# A nanobody against a thioesterase domain-containing protein

We start with a nanobody modelled against a thioesterase domain-containing protein from Gammaproteobacteria. All structures and outcomes here are computed predictions, and none has been tested experimentally.

The target: MKNSNFNDDIGLALVGMVDDQYVVELMVEERHKNVNGTVHGGVLCTILDAAMARAYFGSLPEEKRLGVTLEMKINFLKPSTAGKLVGYGVLTNGTRRTGFVEGVIKNEAGQLVAKASGTMMLLAQVEA

The starting nanobody: EVQLVESGGGLVQAGGSLRLSCVASGITLGSSLTAWYRQPPGNERDWVATINSGGTFYADSVKGRFTVSRDNAKNTLYLQMNSLEPEDTATYYCWDERHRIWGQGTLVTVSS

Numbering is sequential along each chain, not by antibody convention. The binder lies along a target strand, with L33, W47 and F57 against the stretch from A13 to V18, while Y37, T50 and N52 hydrogen-bond to that strand's backbone. The binder's CDR3 reaches toward the target's N-terminus, the helix carrying R54 and the loop beyond it. We compare each mutant with the working design, the best so far.

## F to L at position 57

The binder's F57, in CDR2, rests against the target's A13, V15 and E25. With leucine here, we get a far weaker predicted hit than the working design. No reliable pose emerges, perhaps because leucine lacks the ring's broad face. We keep phenylalanine.

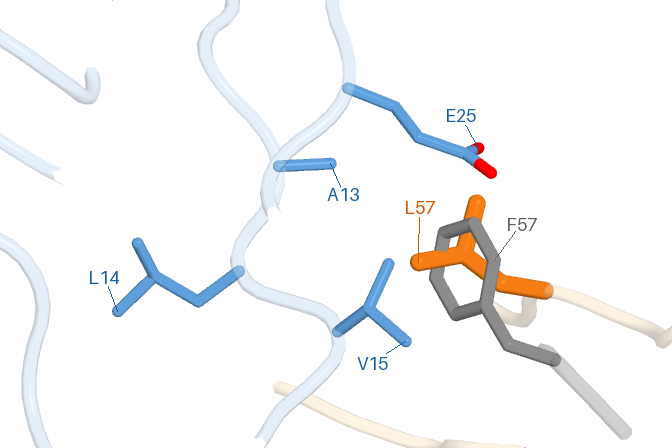
F to L at position 57 near A13, V15 and E25, with the old side chain gray, the new one orange and target residues blue. These views use one predicted model apiece and draw its polar contacts as dashes; only those that persist from model to model count as bonds in the text.

## L to V at position 33

In CDR1, L33 nestles against the target's L14 and V15. Predicted binding after the change to valine is much worse, and the model cannot settle on a pose. The shorter side chain may not fill this hydrophobic spot, so leucine stays.

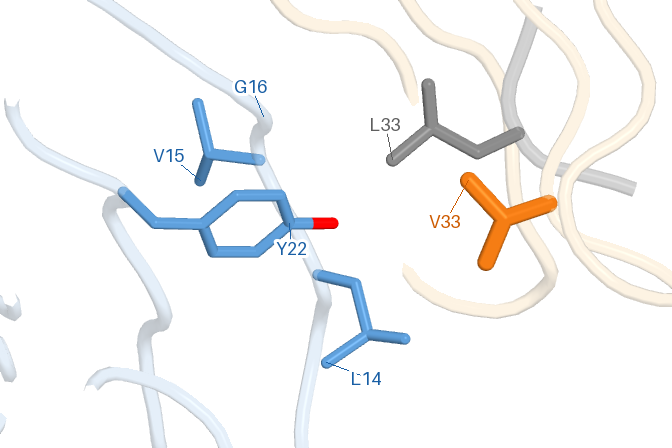
L to V at position 33, with the target's L14, V15, G16 and Y22.

## F to W at position 57

Now tryptophan replaces the phenylalanine lying over the target's A13, V15 and E25. This mutant's predicted affinity rises above the working design's. W57 keeps the packing on A13 and V15 and adds a hydrogen bond to E25. The indole probably suits a greasy patch edged by an acid, offering both a ring and an NH donor. This becomes our working design.

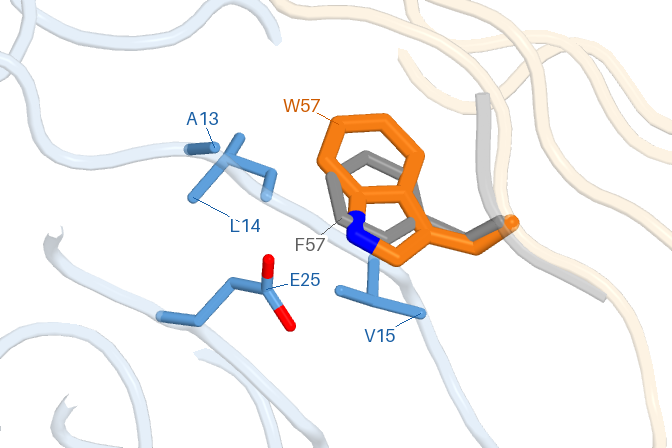
F to W at position 57, with the target's A13, L14, V15 and E25.

## E to Q at position 97

In CDR3, E97 forms a salt bridge with the target's R54, packs against and hydrogen-bonds to Y22, and makes a backbone hydrogen bond with M1. The glutamine mutant is modelled as a much weaker hit, without a dependable pose. Glutamine is nearly the same shape but neutral, which suggests the charge matters. We keep glutamate.

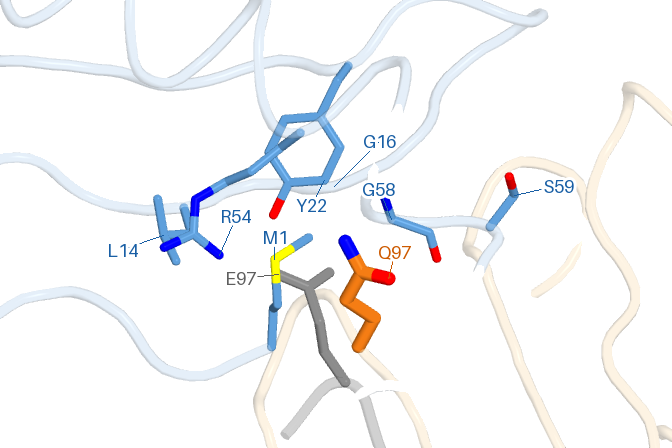
E to Q at position 97, with target residues including M1, Y22 and R54.

## L to I at position 33

Here the binder's L33, which contacts the target's L14 in the working design, becomes its isomer. Computed binding is far worse, with no convincing placement. Isoleucine has the same volume but branches nearer the backbone, so shape seems to count as well as size. Leucine remains.

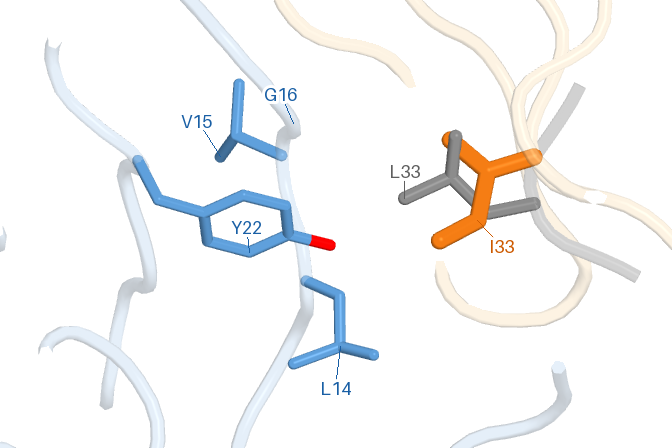
L to I at position 33, beside the target's L14, V15, G16 and Y22.

## E to V at position 97

Valine replaces the glutamate that engages the target's M1, Y22 and R54. Predicted affinity sinks well below the working design's. The binder adopts a different pose, with V97 against the target's M17 and S59. Those hydrophobic contacts apparently cannot replace the polar anchor, and we discard the mutation.

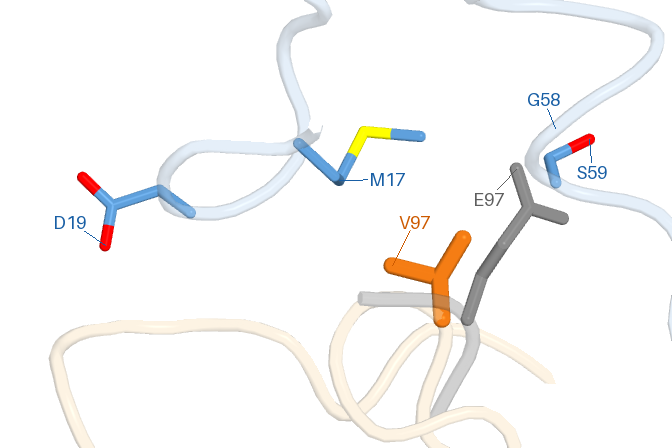
E to V at position 97 near the target's M17 and S59, with the old binder laid onto the new pose.

## N to D at position 52

In CDR2, N52 hydrogen-bonds to the backbone of the target's L14. With aspartate, the binder is a far weaker predicted hit and has no trustworthy pose. Asparagine's amide may be donating to a backbone carbonyl, which charged aspartate cannot do. Asparagine stays.

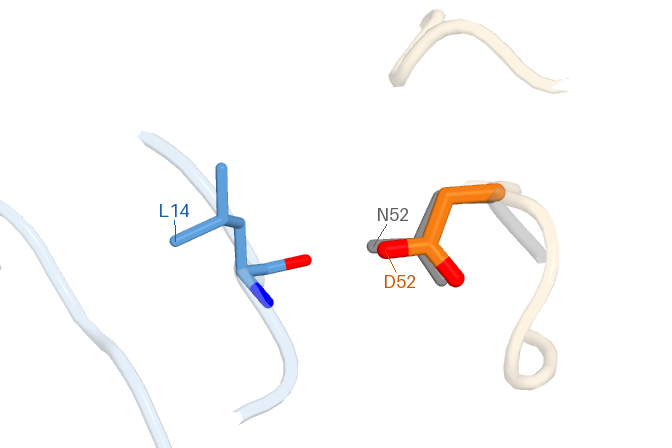
N to D at position 52 near the target's L14, with the mutant laid onto the earlier pose.

## R to S at position 100

The binder's R100, in CDR3, lies against the target's F57, L60 and E63 and hydrogen-bonds to their backbone. Modelled binding with serine is worse than that of the working design. S100 holds no lasting contact, so this small polar residue seems to give up arginine's interactions without supplying its own. We set it aside.

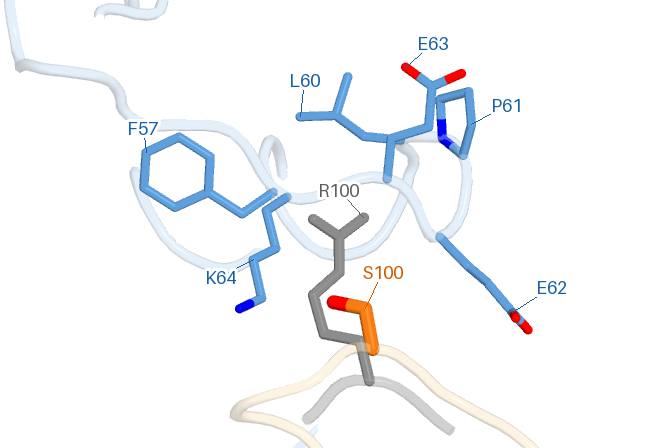
R to S at position 100, with target residues including F57, L60 and E63.

## R to K at position 98

In the working design, R98 of CDR3 leans on the target's K2. The lysine mutant's affinity is expected to stay about level. K98 leans on the target's M1 instead, suggesting that either long, basic side chain can lie along the N-terminus. With no clear gain, we keep arginine.

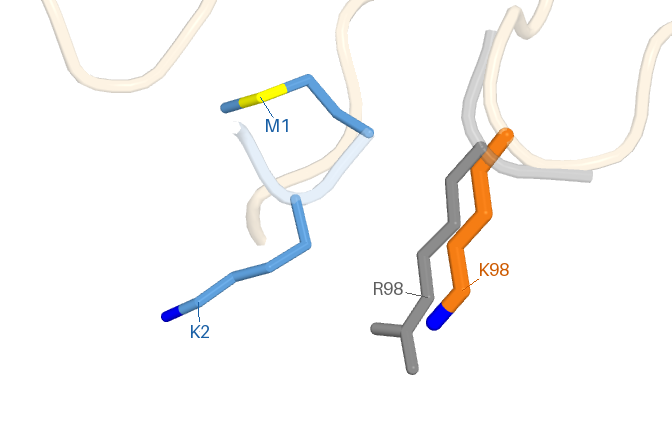
R to K at position 98, with the target's M1 and K2.

## N to L at position 52

Leucine replaces the asparagine that bonds to the target's L14 backbone. This makes a much weaker predicted hit, with no settled pose. Leucine is similar in size but, like aspartate, has no side-chain donor, which may explain both results. We leave N52 in place.

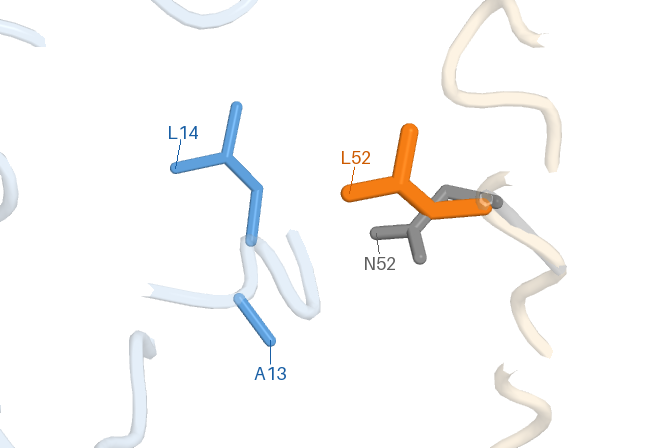
N to L at position 52 near the target's A13 and L14, with the mutant laid onto the earlier pose.

## E to K at position 97

Next we reverse the charge on the residue touching the target's M1, Y22 and R54. Predicted binding is far worse, and no credible pose is found. Lysine would put a positive charge near R54, probably turning attraction into repulsion. Glutamate stays.

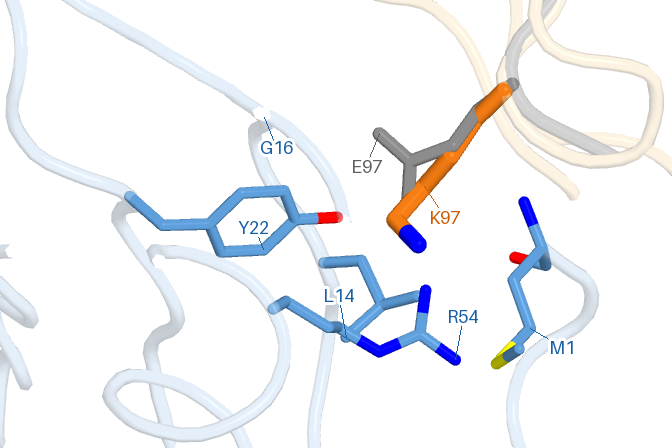
E to K at position 97 near the target's M1, Y22 and R54, with the mutant laid onto the earlier pose.

## E to F at position 97

The same glutamate, resting on the target's Y22 and paired with R54, now becomes aromatic. Computed affinity falls far below the working design's, and the placement is uncertain. A ring could in principle stack on tyrosine, but like the other replacements it lacks the negative charge this site seems to need. We keep E97.

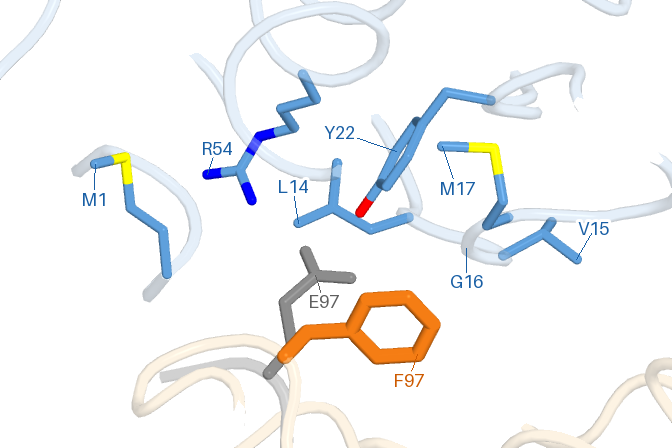
E to F at position 97 near the target's Y22 and R54, with the mutant laid onto the earlier pose.

## R to A at position 100

Alanine replaces the arginine that reaches the target's F57, L60 and E63. This mutant is a stronger predicted hit than the working design. A100 tucks against the target's L60 and P61. Elsewhere, the binder's E97 gains a backbone-mediated hydrogen bond with R65, while R98 packs against E62 and bonds to it backbone to backbone.

A methyl group may let CDR3 and this target loop settle together. Smallness alone cannot explain it, given serine's result, so nonpolar character probably matters too. The working design now carries W57 and A100.

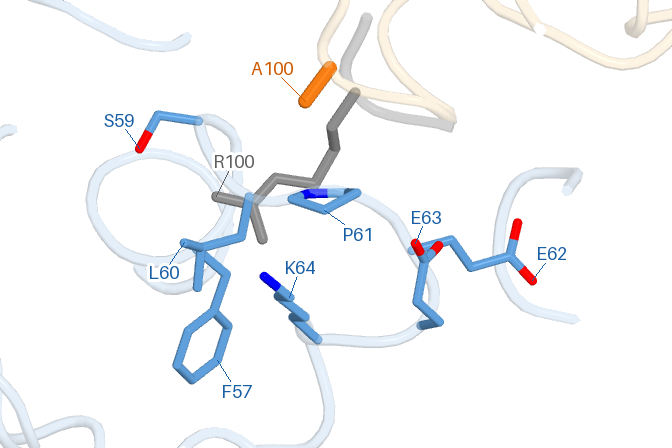
R to A at position 100, with target residues including L60, P61 and E62.

## S to D at position 32

In CDR1, S32 only grazes the target's M1. Modelled binding with aspartate is on par with the working design's. D32 finds no consistent partner, so this position probably sits at the interface's fringe. We keep serine.

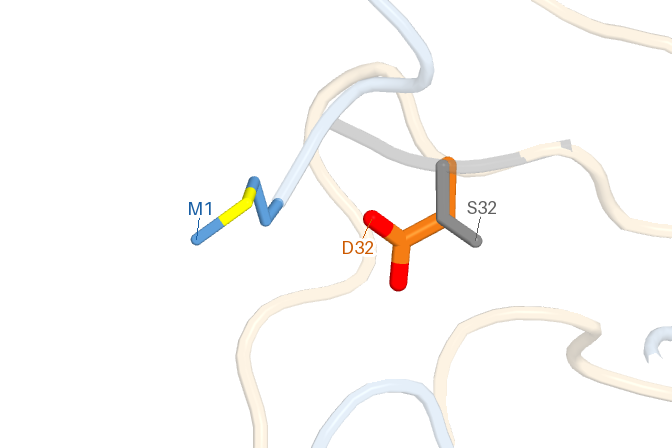
S to D at position 32, with the target's M1.

## W to N at position 57

The binder's W57 covers the target's A13, V15 and E25 and hydrogen-bonds to that glutamate. With asparagine, predicted affinity drops steeply, and no reliable pose appears. Asparagine has a donor but, like leucine, no ring, so aromatic surface looks like the main requirement. Tryptophan stays.

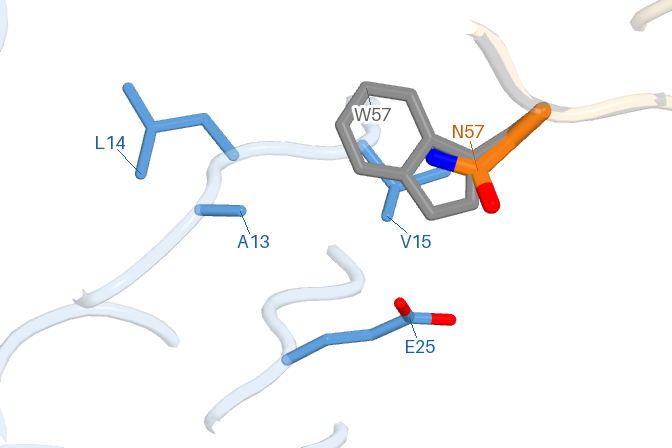
W to N at position 57 near the target's A13, V15 and E25, with the mutant laid onto the earlier pose.

## A to V at position 100

The binder's A100 sits against the target's L60 and P61. The valine mutant is modelled as a far weaker hit, lacking a dependable pose. Its branch may crowd the snug arrangement alanine allows, whereas the longer, flexible arginine could reach outward. We keep alanine.

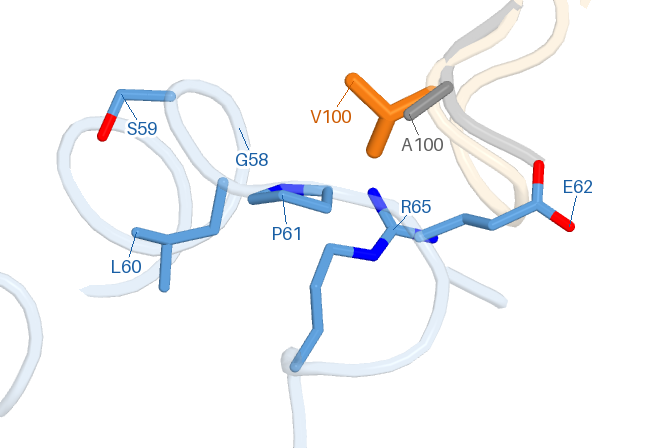
A to V at position 100, with target residues including L60, P61 and E62.

## L to M at position 33

Methionine replaces the leucine packed against the target's L14 and V15. Predicted binding is much worse than the working design's. M33 merely brushes the target's L14, V15, G16 and Y22. Together with valine and isoleucine, this suggests a spot fitted to leucine's particular shape, so L33 stays.

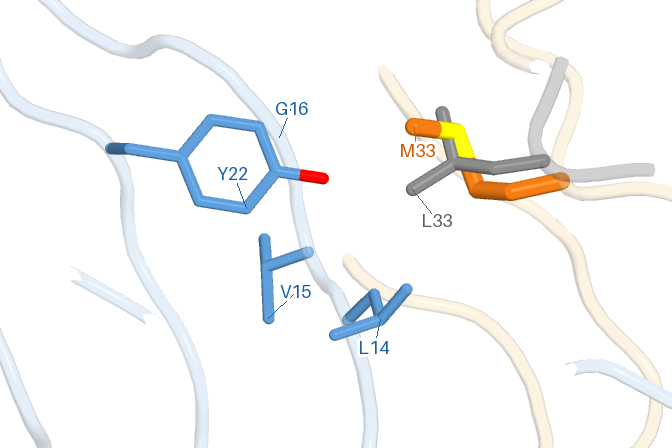
L to M at position 33, with the target's L14, V15, G16 and Y22.

## The resulting design and what this target wants

Our best design carries F to W at position 57 and R to A at position 100. It is predicted to bind better than the start, with a confidently modelled interface.

Its sequence: EVQLVESGGGLVQAGGSLRLSCVASGITLGSSLTAWYRQPPGNERDWVATINSGGTWYADSVKGRFTVSRDNAKNTLYLQMNSLEPEDTATYYCWDERHAIWGQGTLVTVSS

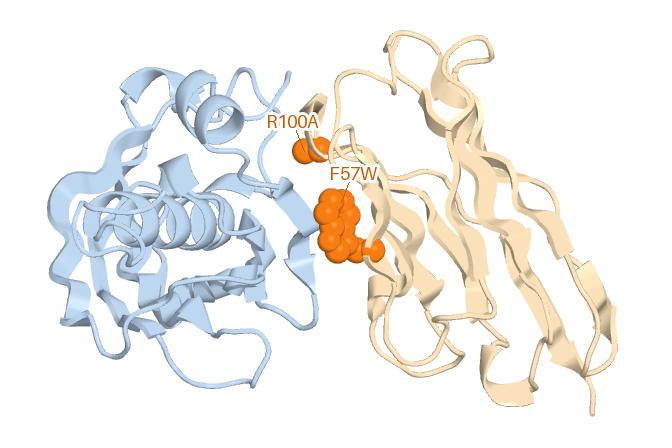
The final complex, with the target pale blue, the binder pale orange and the side chains that differ from the start as orange spheres.

Along the target's strand, the predictions favor leucine at binder position 33, an amide at 52 for the L14 backbone, and an aromatic ring at 57, preferably tryptophan, which also bonds to E25. The binder's Y37, W47 and T50 contact this strand too, but were never varied. Nor were its E44 and D46, which lie near like charges on the target's D20 and D19.

In CDR3, the predictions favor glutamate at 97, facing the target's R54 and Y22, and alanine at 100, against L60 and P61. The binder's R98 ends up salt-bridged to the target's E62, although lysine was tolerated before that contact formed. Position 32 accepts serine or aspartate. The changes to avoid, on these predictions, are reshaping L33, removing the donor at 52, the ring at 57 or the negative charge at 97, and putting serine or valine at 100.